# Reading a minibinder interface on the molybdopterin synthase sulfur carrier subunit

The surface this binder covers is a stretch of beta sheet and its neighboring loops, with aromatic and aliphatic side chains lying among charged ones. It belongs to the molybdopterin synthase sulfur carrier subunit from Alphaproteobacteria, and the binder is a helical protein of 94 residues. Every structure and binding verdict here comes from computation, with no experiment behind it.

Target sequence: MNLKYFAWIAEIIDKREESLEIPSGIETIGQLIDYLSSIDEAYKKAFEKRKSIKFAVNRVLVNENELISKADEVAFFPPMTGG

Starting binder: SLAIRRLKQARNELRVAYEQGASKAELRRLISNLIEAAEELLRVVERESGSKRKVRLADRAATIAYGGLQEAKSVAQARKYLKMIEDIADELQQ

The predicted pose of the binder on its target:
């Protein structure tokens, strides 16, 4: 699975992009976030603010209930509600 | 640079499409093109620049393409985001 991080999310995780092998049984964005939060403190810190994070699967904006697969590209970015 | 020109071109194509009332499918295709151009610019800037400020500007352009334009609820809101991308491209070109 290809993962992309933007803005403050990328800064906390200290990566902009990575490819990870995702365990079977992780079927949604929400489950993916829980998994990532469990394997490294940087992800846990970034996703403490998950209500302030937007998601895209294959460049299409989605919510936490969106189904994902191993071949998907998943992007994490902040909302544009400021300014 | 070529990456900046490609970003500006993709932005302009999307701006024109919004003004002409293009279909949702066409707008999605052009947004995907803009995202690709912004990500390529970010990779180029990260690889070739020692400036964290320039990397953050390119990151912001990609973030606007991914989030702002896909969440835009009006042509006016989309135009605002496209102007922000143009201003970023102009600053990076300096």
């Amino acid at each position: 699975m290809n993962l992309k991080y933007f803005a403050w999310i990328a800064e906390i995780i200290d990566k902009r992009e990575e490819s990870l092998e995702i365990p079977s049984g992780i079927e949604t964005i929400g489950q993916l976030i829980d998994y990532l939060s469990s394997i490294d403190e940087a992800y846990k810190k970034a996703f403490e603010k998950r209500k302030s994070i937007k998601f895209a699967v294959n460049r299409v904006l989605v919510n936490e209930n969106e189904l994902i697969s191993k071949a998907d590209e998943v992007a994490f970015f902040p909302p544009m509600t400021g300014g | 640079s070529l990456a900046i020109r490609r970003l500006k071109q993709a932005r302009n194509e999307l701006r024109v499409a919004y003004e002409q009332g293009a279909s949702k499918a066409e707008l999605r295709r052009l947004i995907s093109n803009l995202i690709e151009a912004a990500e390529e610019l970010l990779r180029v800037v990260e690889r070739e620049s020692g400036s964290k400020r320039k990397v953050r500007l390119a990151d912001r352009a990609a973030t606007i393409a991914y989030g702002g334009l896909q969440e835009a609820k009006s042509v006016a809101q989309a135009r605002k985001y496209l102007k922000m991308i143009e201003d970023i491209a102009d600053e990076l070109q300096q």

The target's strands present K4, F6, K54, A56, E73, A75 and F77, while its loops supply A7, R16, R59, V60, L61, P78 and M80. The binder meets them mainly with helices 2 and 3. Each variant is built on the running best, initially the starting design, and compared with it. Replacements always refer to binder residues.

## G68→P and E71→D

Both positions are in helix 3, where G68 grazes target M80 and E71 forms a salt bridge with target K54 while resting against L61. The short version for this pair: likely worse binding.

P68 reaches M80, but D71 keeps only the L61 contact, and binder Q70 and Y81 lose their packing against L61 and M80, respectively. Aspartate may be too short for the salt bridge, and proline may distort the helix. Neither replacement is kept.

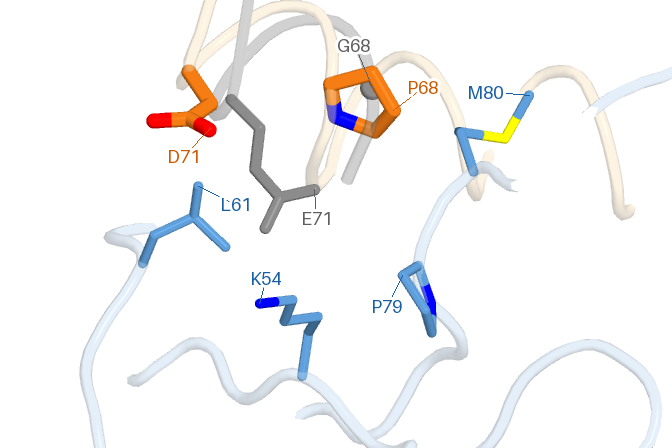
G68→P and E71→D near target K54, L61 and M80, with old side chains in gray, new ones in orange and target residues in blue. Dashes in these pictures mark polar contacts in a single prediction; some don't hold up in repeat predictions, and the text doesn't count them.

## E39→K and R56→D

E39 in helix 2 pairs with target K4 and R59, and R56 in helix 3 pairs with target E11. Under these two charge reversals, predicted affinity goes down sharply.

The model finds no reliable placement for the binder, so there are no new contacts to read. Each reversal plausibly turns attraction into repulsion, though their shares of the damage cannot be separated. The starting design stays.

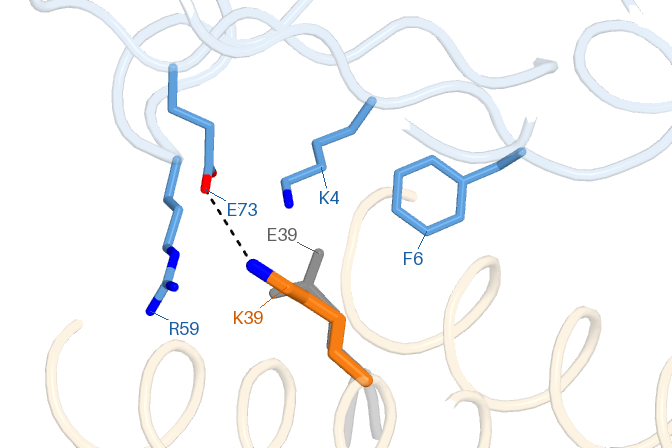
E39→K with target K4, F6, R59 and E73.

## D59→N

Binder D59, in helix 3, lies against target F6, hydrogen bonds to the A7 backbone and forms a salt bridge with R16. Introduce D59→N and what you get is a large decline in predicted binding.

N59 only brushes those residues, and binder Q70 loses its hydrogen bond to the backbone of target R59. Asparagine is nearly the size of aspartate, which suggests that the charged carboxylate is what matters. The variant is dropped.

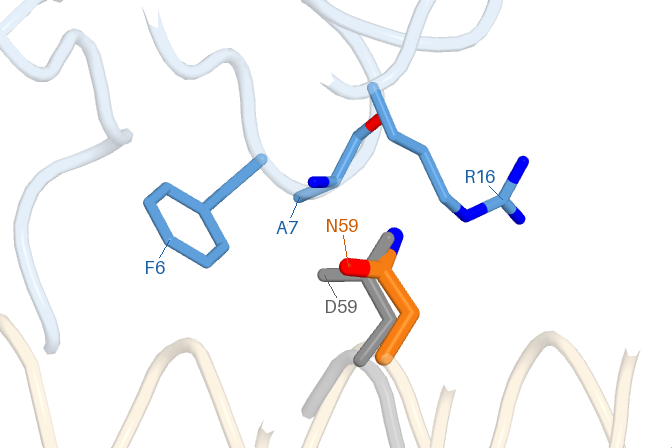
D59→N with target F6, A7 and R16.

## L42→K

L42 in helix 2 leans on target R16. The L42→K variant shows much poorer binding in the model.

Lysine puts a positive charge close to that arginine, where leucine offers a nonpolar surface. Lost packing and repulsion probably both contribute, and leucine stays.

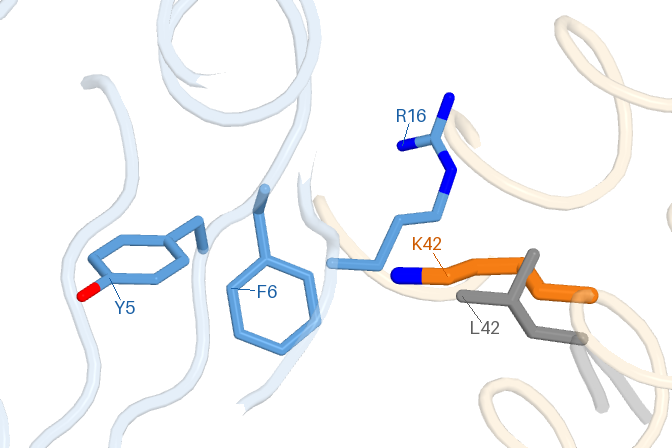
L42→K with target Y5, F6 and R16.

## R28→Q and S32→N

In helix 2, R28 just reaches target V60 and S32 hydrogen bonds to target R59. What this pair produces is much tighter predicted binding.

Q28 lightly touches R59 and V60, N32 settles against R59, and binder Q70 gains contact with V60, although binder E39 gives up its salt bridge to R59. Removing a positive charge near the target's arginine may help, as may a closer fit along this loop, but neither replacement can be credited alone. Both go into the new running best.

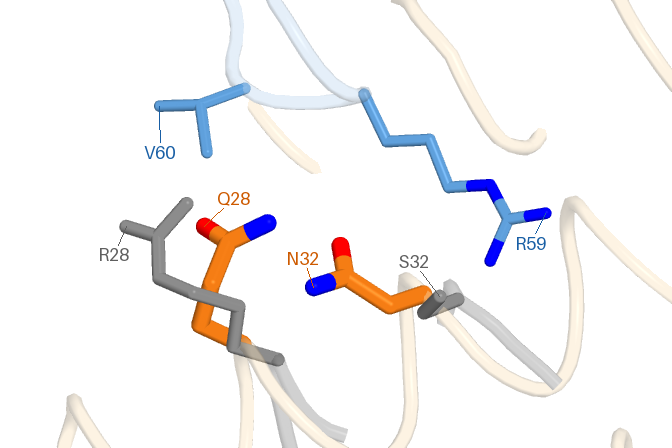
R28→Q and S32→N with target R59 and V60.

## L42→H

In the running best, L42 touches target F6 as well as R16. L42→H is predicted to be strongly unfavorable for binding.

Histidine contacts R16 and hydrogen bonds to it, but no longer touches F6, and binder E46 loses its salt bridge to R16. With lysine also faring badly, the likely lesson is that this spot suits a nonpolar side chain, and a new hydrogen bond does not make up for losing one. L42 remains.

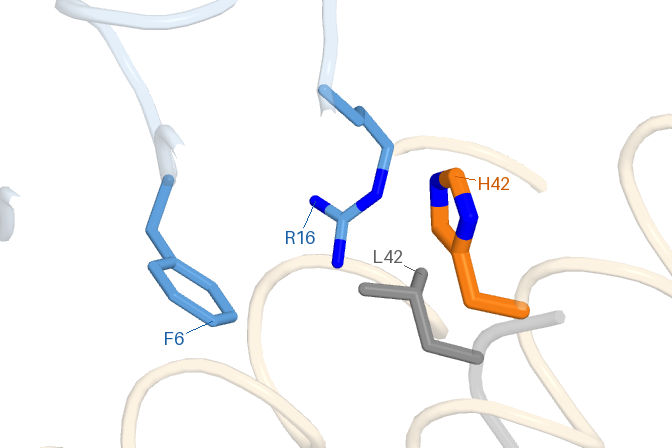
L42→H with target F6 and R16.

## T63→I

T63 in helix 3 sits against target P78. The short version for T63→I: likely better binding.

Isoleucine keeps P78 and extends to M80, while binder D59 shifts its packing from target F6 to A7. Trading a hydroxyl for more hydrocarbon plausibly suits the nonpolar proline and methionine. I63 joins the running best.

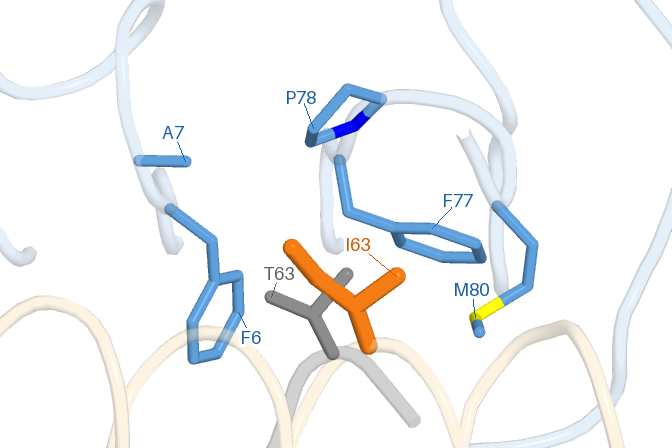
T63→I with target F77, P78 and M80.

## E36→Y and Y66→V

E36 in helix 2 forms a salt bridge with target R59, and Y66 in helix 3 spreads across target F6, A56, R59, A75 and F77. Under these replacements, computed affinity goes down steeply.

Y36 lies against R59 without the charge pairing, and V66 retains only F77. Valine probably leaves much of the ring's space empty, though the lost salt bridge could matter too. Neither is carried forward.

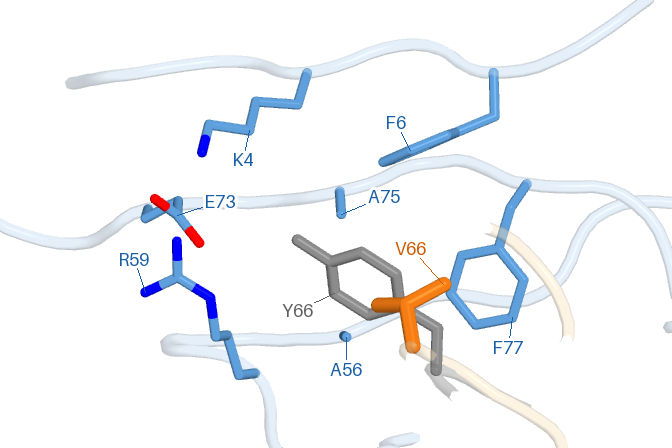
Y66→V with target F6, A56, R59, A75 and F77.

## R60→Y and Y81→F

Binder R60 in helix 3 skims target M80, and Y81 in helix 4 rests against it. Introduce these replacements and what you get is no real shift in predicted binding.

Both new rings contact M80. Unless the effects cancel, the hydroxyl of Y81 seems dispensable and the extra packing at 60 adds little. The running best is unchanged.

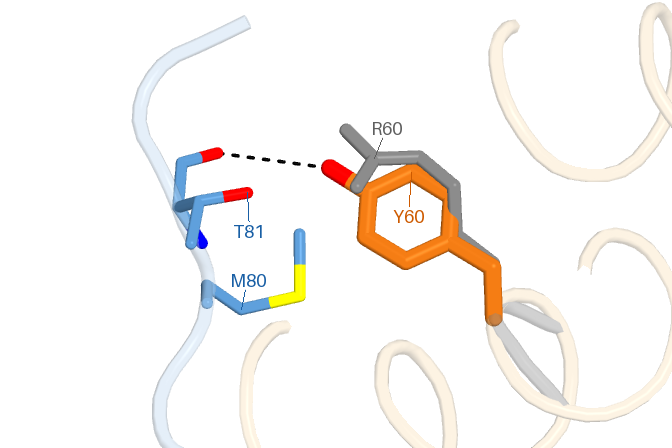
R60→Y with target M80 and T81.

## V55→F and A62→R

In helix 3, V55 has a glancing contact with target R16, and A62 sits against target F6. This variant shows poorer modelled binding.

F55 now lies against R16 and R62 still touches F6, but binder L42 loses both of those partners and binder E39 loses F6. The larger side chains may be crowding out useful neighbors. Both are discarded.

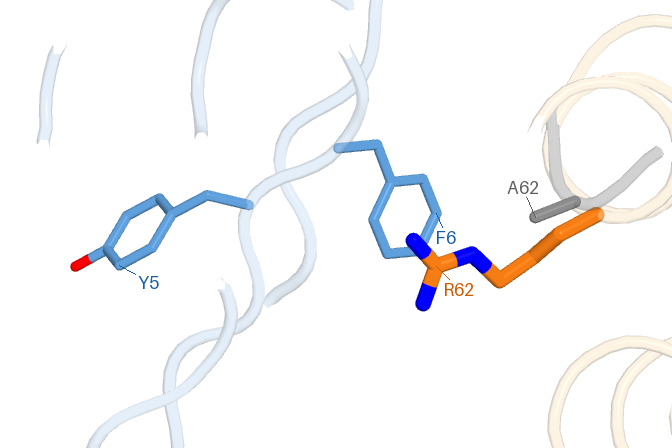
A62→R with target Y5 and F6.

## Y66→E and E71→I

Y66 covers the patch around target F6 and F77, while E71 pairs with target K54 and touches L61. What these replacements produce is far weaker predicted binding.

No dependable bound structure emerges. A carboxylate probably sits poorly on that largely nonpolar patch, and isoleucine cannot pair with K54, so either could be responsible. The running best stands.

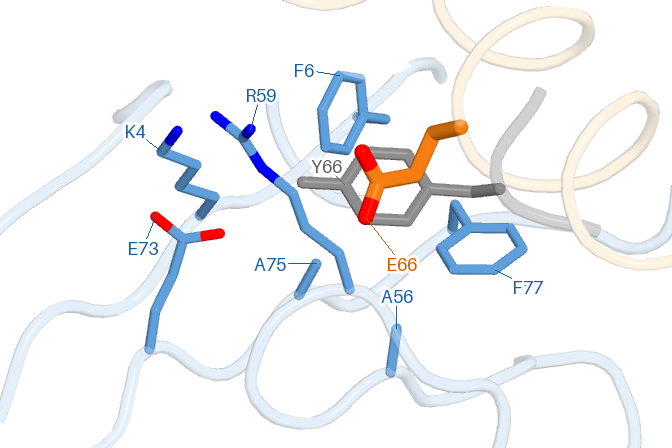
Y66→E with target F6, A56, E73, A75 and F77.

## D59→G

Binder D59 now rests against target A7, still bonding to its backbone and pairing with R16. D59→G is predicted to be unfavorable for binding.

Glycine makes no lasting contact with the target, and a new touch between binder I63 and target F6 does not compensate. The missing carboxylate is again the likely cause, and glycine may also loosen the helix. The contacts do not explain why asparagine, tried on the starting design, costs more. D59 stays.

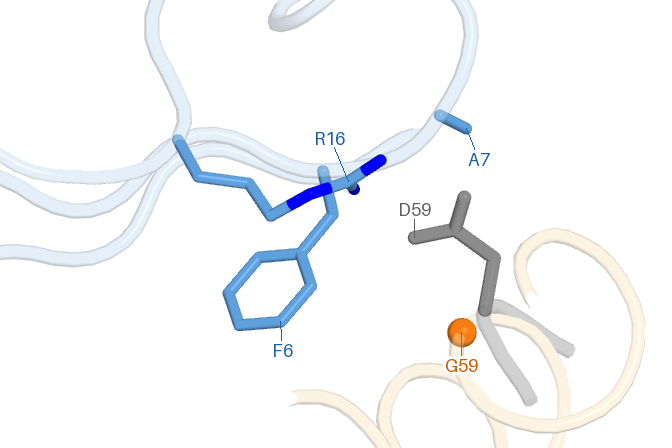
D59→G with target F6, A7 and R16.

## Y66→N

This time Y66, with its reach from target F6 and F77 to A56, R59 and A75, is replaced on its own. The short version for Y66→N: likely much worse binding.

Like valine, asparagine holds on to F77 alone. With no second replacement to share the blame, this is the clearest sign that the site needs the broad coverage of the ring. Tyrosine is retained.

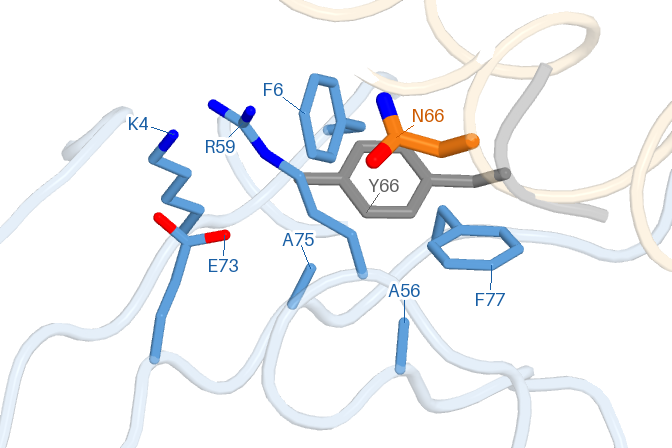
Y66→N with target F6, A56, R59, A75 and F77.

## D59→Y

Here the binder aspartate that links target R16 and the A7 backbone gives way to an aromatic ring. Under D59→Y, expected affinity goes down.

Y59 lies against F6 and A7 but makes neither the salt bridge nor the hydrogen bond. Asparagine, glycine and tyrosine all forfeit these interactions, so packing alone appears to be no substitute. The variant is set aside.

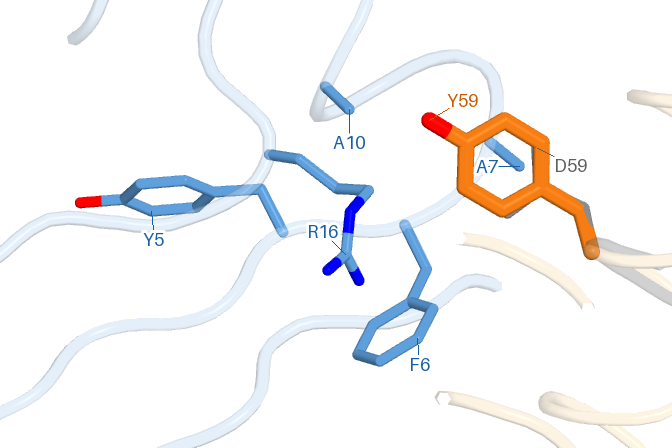
D59→Y with target F6, A7 and R16.

## N32→L and I63→R

N32 contacts target R59, and I63 contacts target P78 and M80. Introduce this pair and what you get is a decline in computed binding.

L32 adds V60, and R63 stretches across F6, A7, F77 and P78, but M80 loses both binder residue 63 and binder Y81. Binder R43 also ends up near the like-charged target K4. A charge on nonpolar ground may outweigh the wider contact, though the leucine's part is unknown. Neither replacement is adopted.

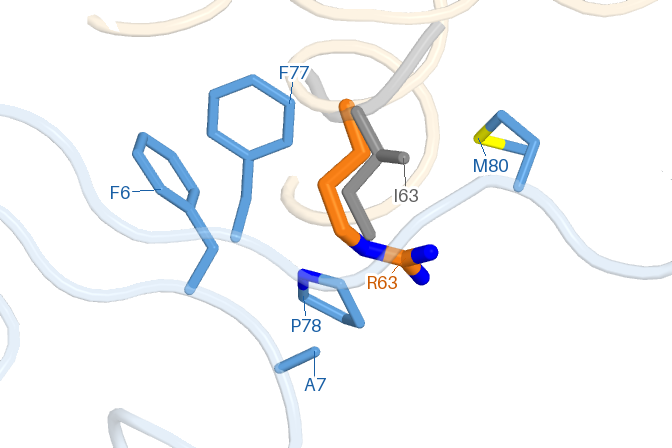
I63→R with target F6, A7, F77, P78 and M80.

## R43→K and R60→E

R43 in helix 2 has no persistent target partner, and binder R60 only skims target M80. This variant shows essentially unchanged binding in the model.

K43 grazes target E17, E60 remains just in reach of M80, and binder M84 picks up contact with M80. Both replaced positions seem peripheral, which would explain why even a charge reversal is tolerated. The running best stays as it is.

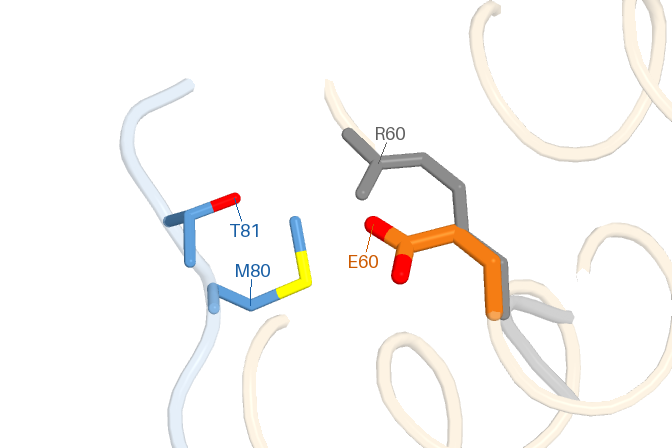
R60→E with target M80 and T81.

## E39→Q

E39 lies along target K4 and F6 and forms a salt bridge with K4. What E39→Q produces is weaker predicted binding.

Glutamine preserves the packing but loses the salt bridge, and a hydrogen bond from binder Y66 to target E73 does not offset that. Since the shape changes so little, the negative charge is probably what counts. E39 is kept.

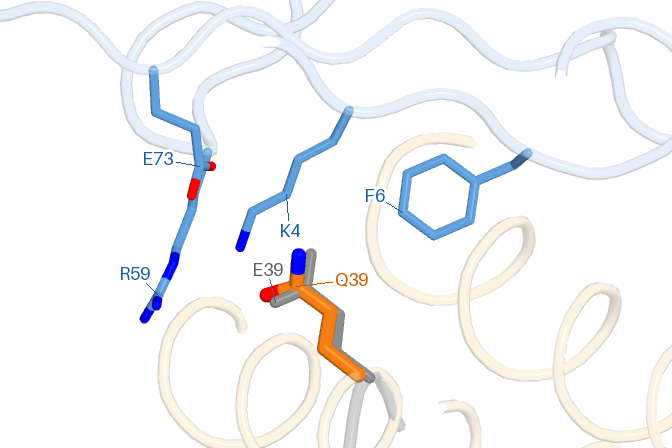
E39→Q with target K4, F6 and R59.

## Q70→A

Q70 in helix 3 hydrogen bonds to the backbone of target R59 and L61 and nestles against V60 and L61. Q70→A is predicted to be highly unfavorable for binding.

Alanine keeps only the L61 contact. It has neither the length nor the amide to grip the loop's backbone, which likely explains the drop. Q70 stays.

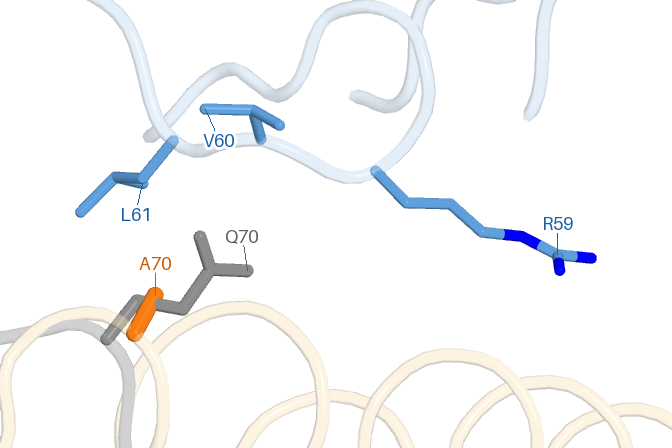
Q70→A with target R59, V60 and L61.

## The resulting design

The best design overall carries R28→Q, S32→N and T63→I. Its modelled interface is confident, and it is predicted to bind far better than the start.

Final binder: SLAIRRLKQARNELRVAYEQGASKAELQRLINNLIEAAEELLRVVERESGSKRKVRLADRAAIIAYGGLQEAKSVAQARKYLKMIEDIADELQQ

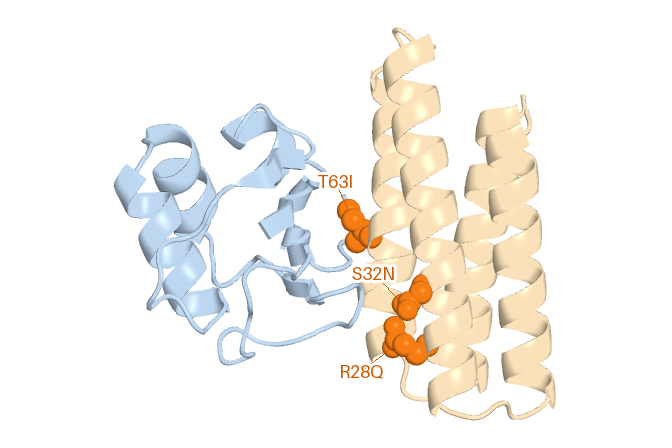
The whole final complex, with the target in pale blue, the binder in pale orange and side chains that differ from the start as orange spheres.

## What this target wants from a binder

The predictions favor a nonpolar center: a broad aromatic like Y66 over target F6, A56, A75 and F77, leucine at binder 42 against F6 and R16, and isoleucine at binder 63 against P78 and M80. Around it they favor acids facing the target's basic residues, with D59 at R16, E39 at K4 and, less certainly, E71 at K54. Along the target's R59 to L61 loop they favor neutral amides, namely Q70 for the backbone hydrogen bonds and Q28 and N32 as a pair.

Binder positions 43, 60 and 81 appear to tolerate the replacements tried. The predictions argue against shrinking Y66 or Q70, neutralizing D59 or E39, and putting a polar or positive side chain at 42. On evidence from paired replacements only, they also discourage bulk at 55 and 62, proline at 68 and arginine at 63.